# Minibinder substitutions against an Aliagarivorans invasion associated locus B family protein

Target, an invasion associated locus B family protein from Aliagarivorans: MLNKLFVLLTAGLMAGQVFAANKQDFESWTLDCQAELCNISQLIMKRDGDMADVIAGISFIQLSEFAVLRLRLAPGIEAKKGVGIKIDQFKALHLPLTGCDERTCELNVKVDAQLLSQMRQGRVMSVAYIHDQQQQSLPVVLHGFDQAYLQLNND

Starting binder: MKSEAELLSDLIEAYLFFIDNYEKMSKSEKKKMIKFLKQLEKYLKELIKDEDDDDEEYEMMKEILKDLEKFLKIVEKENK

The predicted pose of the binder on its target:
């Protein structure tokens, strides 16, 4: 009888700890893994008094052979102009939008080794686009991304 | 009617939704979501099979489907 009670208590404690480790925050970045599927994401918020509204989402989706960078941005971006991505003083990338609907404009791009290296070393990713005939720039803080990436690839 | 880019976007959104919400789902909801993802995988594999275009969007879809298949095997064992 005592051995069964001991095993039940031990199993309960281990199960609780496993669930608590599924999401981890690294500064502004969140690592979320489900089995072997992992995503590193940041939500960009605009503060308006006591309320904060999500105005953009960045997801770094780790797949077996490569990663995909997904940006979800404000609606009404000029799709024909695309999106500029520039990390610090590295060379800018110009990428097409996947599309826009009434809620978001988005893009998905394969992450190559150079972009990954820049995201791991960089401080700020500037995301630039045209909205209402004006160029806008969205700063994405990269501090914490490398720590999340290292945890994802913890060998 | 959907373009390659729109199909890729739908696949990624479904994939991220499942990651984000899987632990919050009941056992019944998990089974329904697994069934949905299997149907989506079958549909997209058939659609990609008929395309000879070797572009980046198809490459991303193929890789996501490969990882989704591995994930579905793990999740099915967990919910047996």

Every structure here, and every gain, loss or tie, was a computational estimate rather than a measurement.

## The third helix and the middle of the first

The E63K mutant was predicted to come out far behind the working design, at this point the starting binder. On the binder's third helix, E63 had rested against the target's loop residues L63, E65 and F66 and hydrogen-bonded to the backbone of E65. Lysine might have paired with that glutamate, but the mutant had no reliable pose. Fit against the loop may have mattered more than opposite charge.

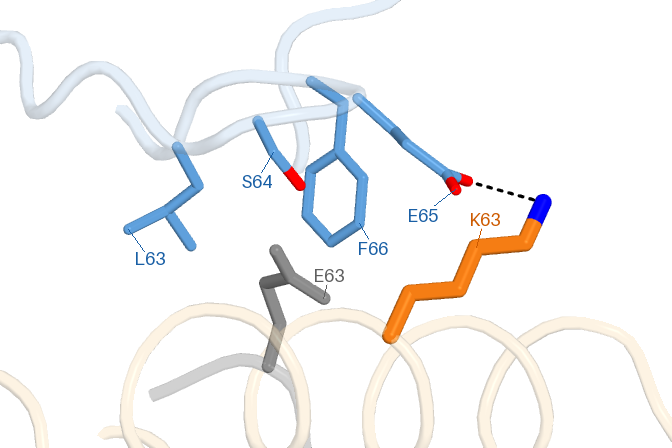
E63K beside target L63, S64, E65 and F66, with the old side chain gray, the new one orange and target residues blue. In every panel, a dashed line is a polar contact in that particular model; some don't hold up in repeat predictions, and the text doesn't count them.

With M60Q and I74N together, the binder was expected to bind much worse. M60 had lain against the target's F66, V68, V109 and K110, while I74 had no steady partner. No convincing complex emerged. A polar amide probably suited that largely nonpolar patch poorly, though neither substitution was isolated.

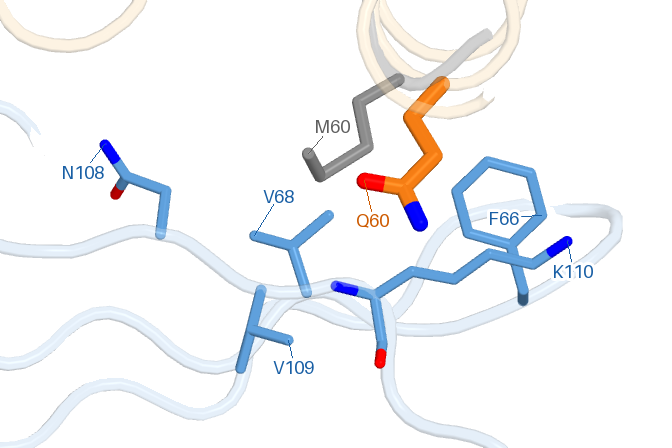
M60Q near target F66, V68, V109 and K110.

Judged against the working design, the L16M mutant's modelled hold was neither firmer nor looser. Methionine met the same target strand residues as leucine, N39 and I61, suggesting that this first-helix site accepted either nonpolar side chain. Leucine was kept.

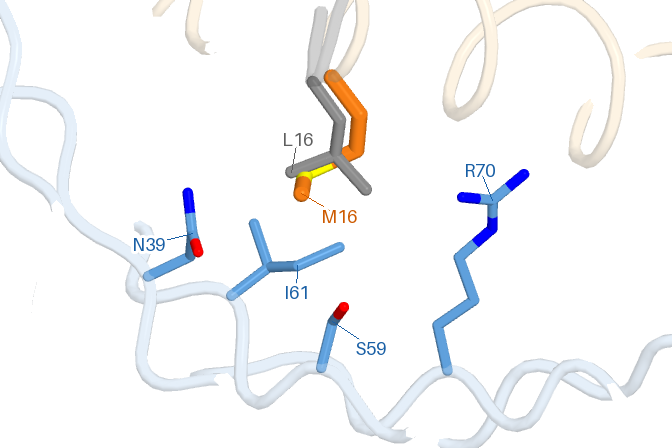
L16M with target N39, S59, I61 and R70.

E63Y with I74G fell far behind the working design in the prediction. The contacts of binder E63 with the target loop gave way to an uncertain placement. Tyrosine may have crowded the loop, and glycine may have destabilized the third helix, but the pair could not separate these explanations.

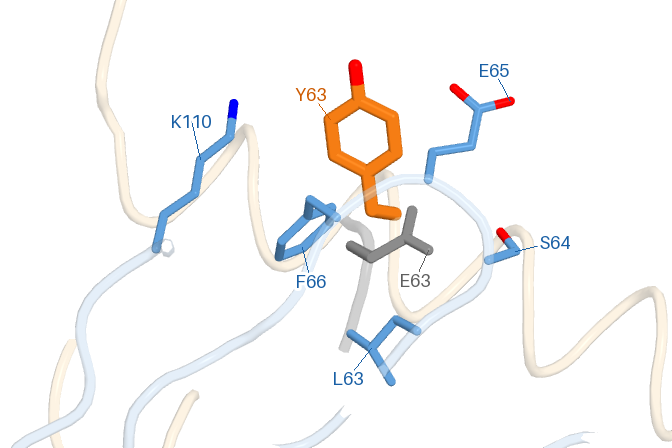
E63Y beside target L63, S64, E65 and F66.

Making I64T and D67Y was predicted to weaken binding greatly. Binder I64 had touched the target's L63, and D67 had hydrogen-bonded to both the side chain and backbone of target S64. The mutant found no dependable pose. Threonine offered less nonpolar surface and tyrosine could hardly copy a compact carboxylate's bonds, so either could have contributed.

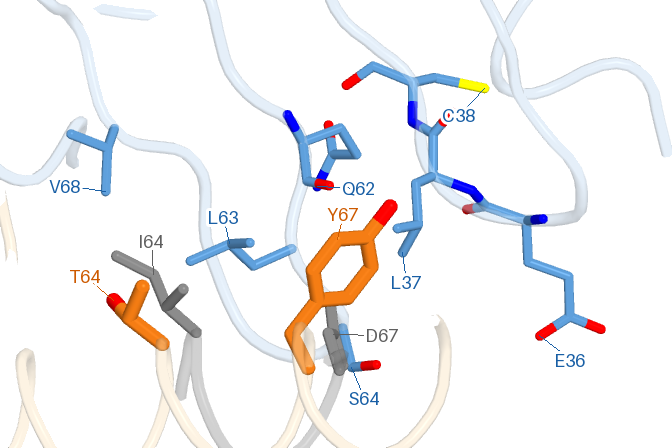
I64T and D67Y near target Q62, L63, S64 and V68.

## The first helix and binder position 63

The I12H mutant's computed grip was far looser than the working design's. On the first helix, I12 had leaned on the target strand residues R70 and N108, whereas histidine left the binder without a credible position. A broad, polar ring apparently could not replace a branched aliphatic side chain there.

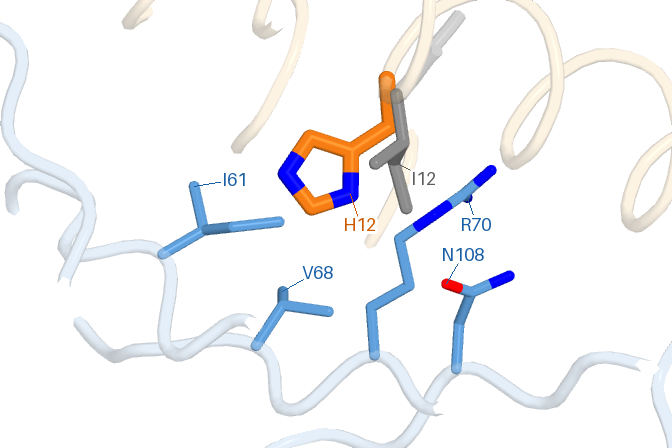
I12H with target I61, V68, R70 and N108.

A5F was predicted to finish well behind the working design. Near the start of the first helix, A5 had only grazed the target's T98, and with phenylalanine no trustworthy complex formed. The ring may have needed more room than was available, although so slight a contact did not explain the size of the loss.

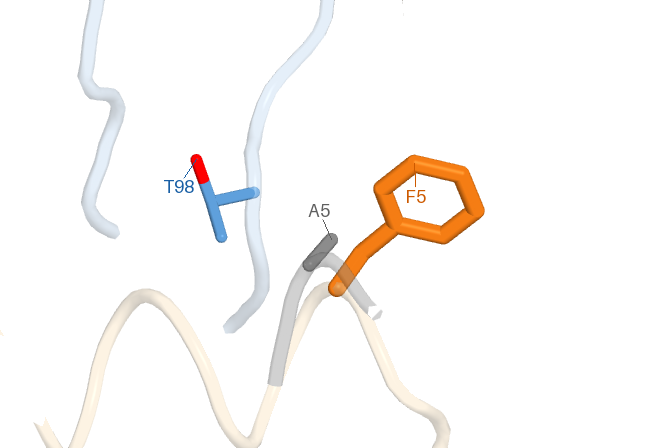
A5F beside target T98.

With E63R, the binder was expected to bind far worse. Glutamate's fit along target L63, E65 and F66 was replaced by no well-defined pose. As with lysine, a long positive side chain seemed a poor match for this loop, despite the negative charge on target E65.

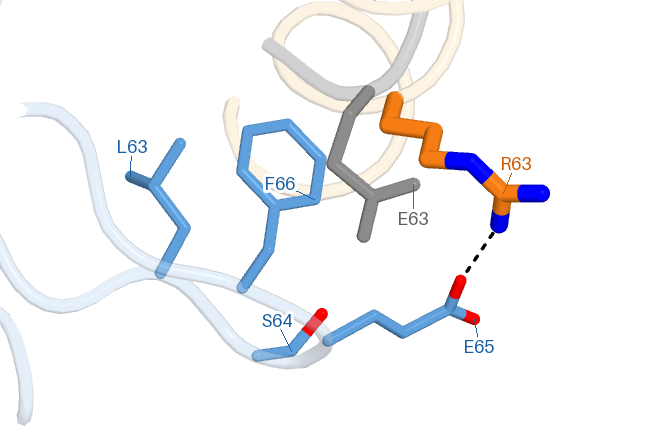
E63R beside target L63, S64, E65 and F66.

Combining E56H with E63R also gave a much looser predicted hold than the working design's. Binder E56 had touched the target's K110, but this mutant could not be placed reliably. Since E63R alone had already done as much, the result showed only that histidine did not rescue it.

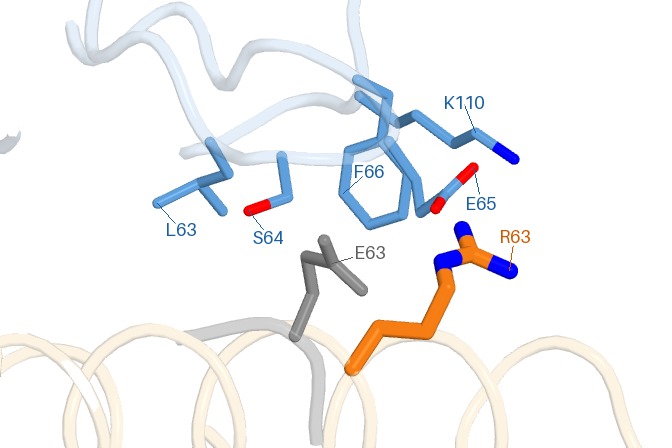
E63R near target L63, E65, F66 and K110.

Y22L with E23W came out far behind the working design in the model. Toward the end of the first helix, both original residues had touched the target's Q34, and E23 had also hydrogen-bonded to it and contacted target F19. No settled pose remained. Losing the polar groups beside Q34 or adding tryptophan's bulk could have been responsible.

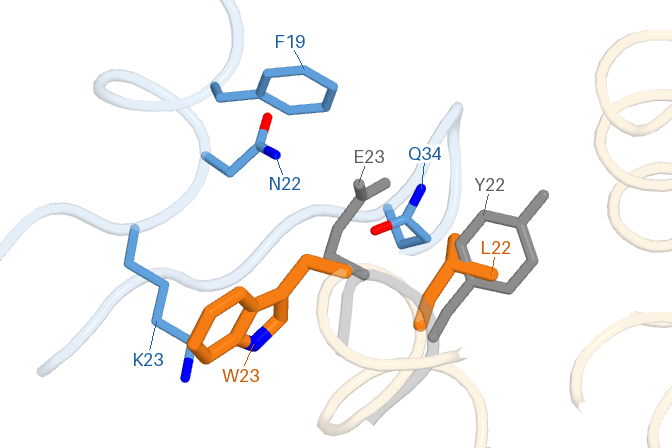
Y22L and E23W near target F19, N22, K23 and Q34.

With I12V and E63A, the binder was predicted to bind better, and this mutant became the working design. V12 kept the contact with target R70 and exchanged N108 for V68. A63 still touched target E65 and F66, giving up L63 and the backbone hydrogen bond but removing a negative charge from beside E65. Elsewhere, binder L8 gained target F66 and L16 gained R70, while E13 approached the like-charged E106. Binder E56 lost target K110, E59 lost F66, and K24 moved away from the like-charged K23. Smaller side chains and relieved repulsion may have let the helices seat better, but neither substitution could be credited alone.

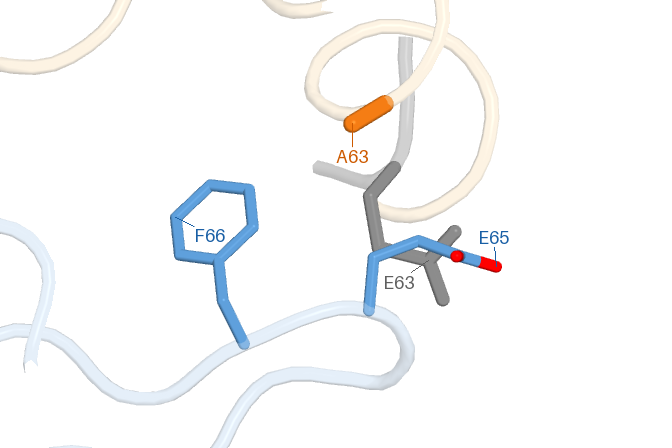
E63A beside target E65 and F66.

## The edges of the interface

Against the new working design, S9T with E78D had a far looser computed hold. Binder S9 had hydrogen-bonded to the target's E106, which threonine merely touched. Late in the third helix, E78 had reached target A35, while the shorter aspartate had no steady contact. The pose shifted, bringing binder A5 to target T98, E56 to K110 and E59 to F66. However, binder L8 lost F66, V12 lost V68, and E13 lost a salt bridge to target R72. Even conservative substitutions seemed able to unseat the first helix, though their shares were unknown.

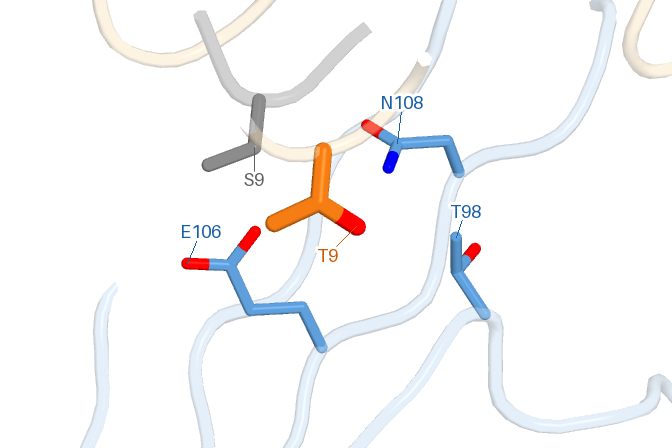
S9T with target T98, E106 and N108.

I74K was predicted to land far behind the working design. By now, binder I74 lay against the target's L37, and lysine found no stable partner. Binder V12 gained target I61, Y22 gained A35, and E41 hydrogen-bonded to the backbone of S64, but L16 lost I61, M60 lost F66 and A63 lost E65. Removing nonpolar support at this edge appeared to disturb packing across both helices.

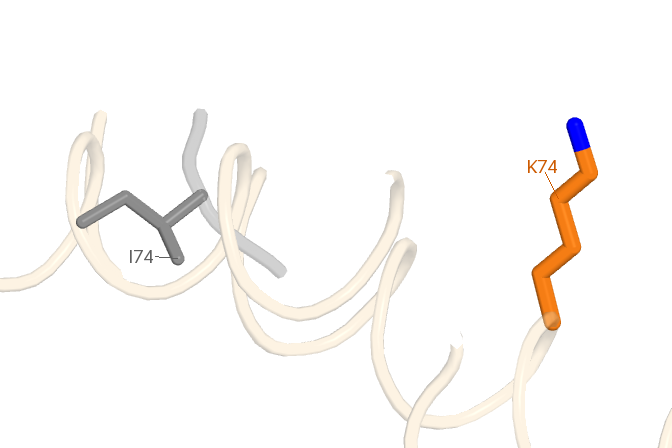
I74K, with no target residue close enough to be drawn.

Making L8N and Y22R was expected to leave binding much weaker. Binder L8 had nestled against target F66, V68 and N108, and Y22 against Q34. The mutant lacked a convincing pose. Asparagine was plausibly too polar beside F66 and V68, but replacing the tyrosine ring might also have mattered.

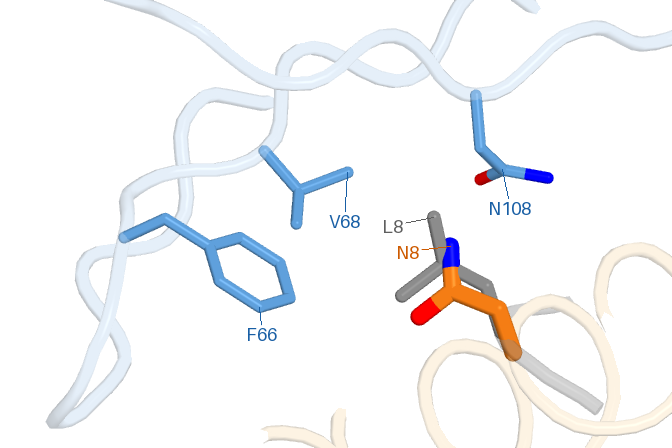
L8N near target F66, V68 and N108.

## Beside the target's D32 strand

The D20L mutant's predicted hold was about as firm as the working design's. Binder D20 had sat near the like-charged target D32, and leucine touched D32 without that repulsion, while binder I19 lost target Q34. These changes may have cancelled, or the repulsion may have cost little. Aspartate stayed.

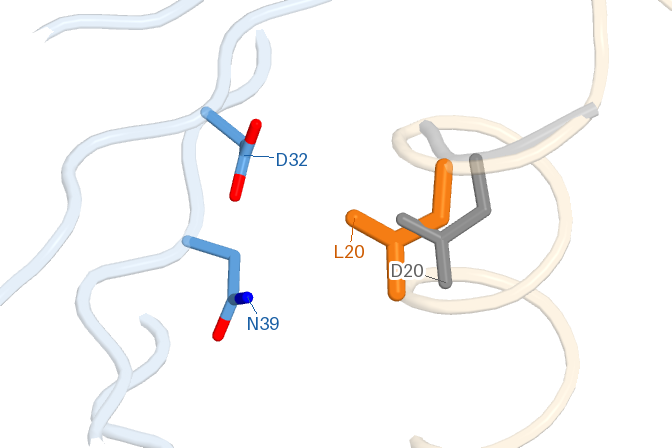
D20L beside target D32 and N39.

I19V was predicted to come out ahead of the working design and was carried forward. Binder I19 had contacted target D32, Q34, L37, C38 and N39; valine retained D32, Q34 and L37. Meanwhile, binder Y15 gained a hydrogen bond to the backbone of target C38, V12 reached I61, and Y22 reached A35. Trimming a methyl group probably let the first helix settle closer to the strands.

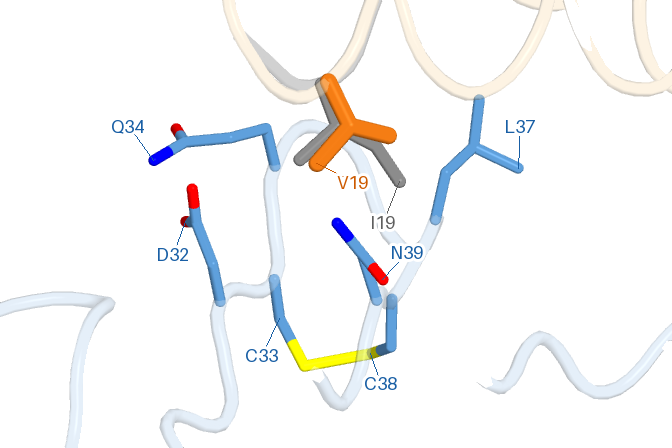
I19V with target D32, Q34, L37, C38 and N39.

## The complex as a whole

The best design overall carried I12V, I19V and E63A. It had a confidently modelled interface and was predicted to bind far better than the starting binder.

Final binder: MKSEAELLSDLVEAYLFFVDNYEKMSKSEKKKMIKFLKQLEKYLKELIKDEDDDDEEYEMMKAILKDLEKFLKIVEKENK

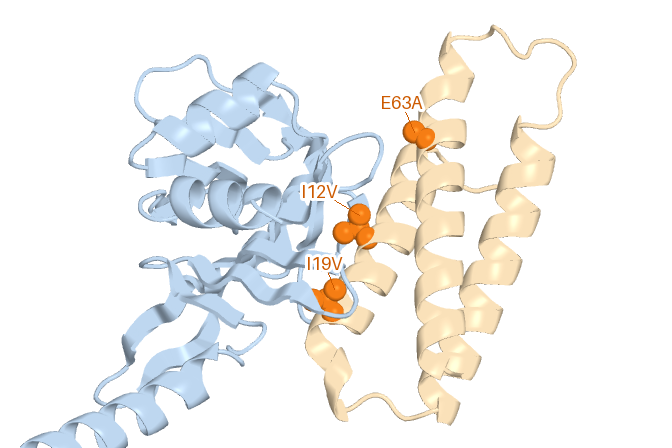
The final complex, with the target pale blue, the binder pale orange and the side chains that differ from the start as orange spheres.

The predictions favored a compact, mostly nonpolar first-helix face against the target's strands. Binder L8 covered target F66 and V68, V12 met I61, V68 and R70, and V19 met D32, Q34 and L37. Y15 combined packing on target L37, I61 and L63 with a backbone hydrogen bond, and Y22 lay over Q34 and A35. Position 16 accepted leucine or methionine, and position 20 aspartate or leucine.

On the third helix, the favored design placed M60 on target F66, a small alanine at 63 beside E65 and F66, and F71 and I74 on L37. Polar residues served the target loop, with binder D67 hydrogen-bonding to S64 and the backbone of E65, and K66 forming a salt bridge with E65. The evidence for keeping L8, Y22, M60 and D67 came from their contacts and from paired substitutions, while Y15, K66 and F71 were never varied.

The predictions argued most clearly against phenylalanine at binder position 5, histidine at 12, and lysine at 74, and against lysine or arginine at 63. Overall, they favored small, close-fitting side chains and preserved nonpolar contacts over added bulk or a charge chosen only to oppose its neighbor.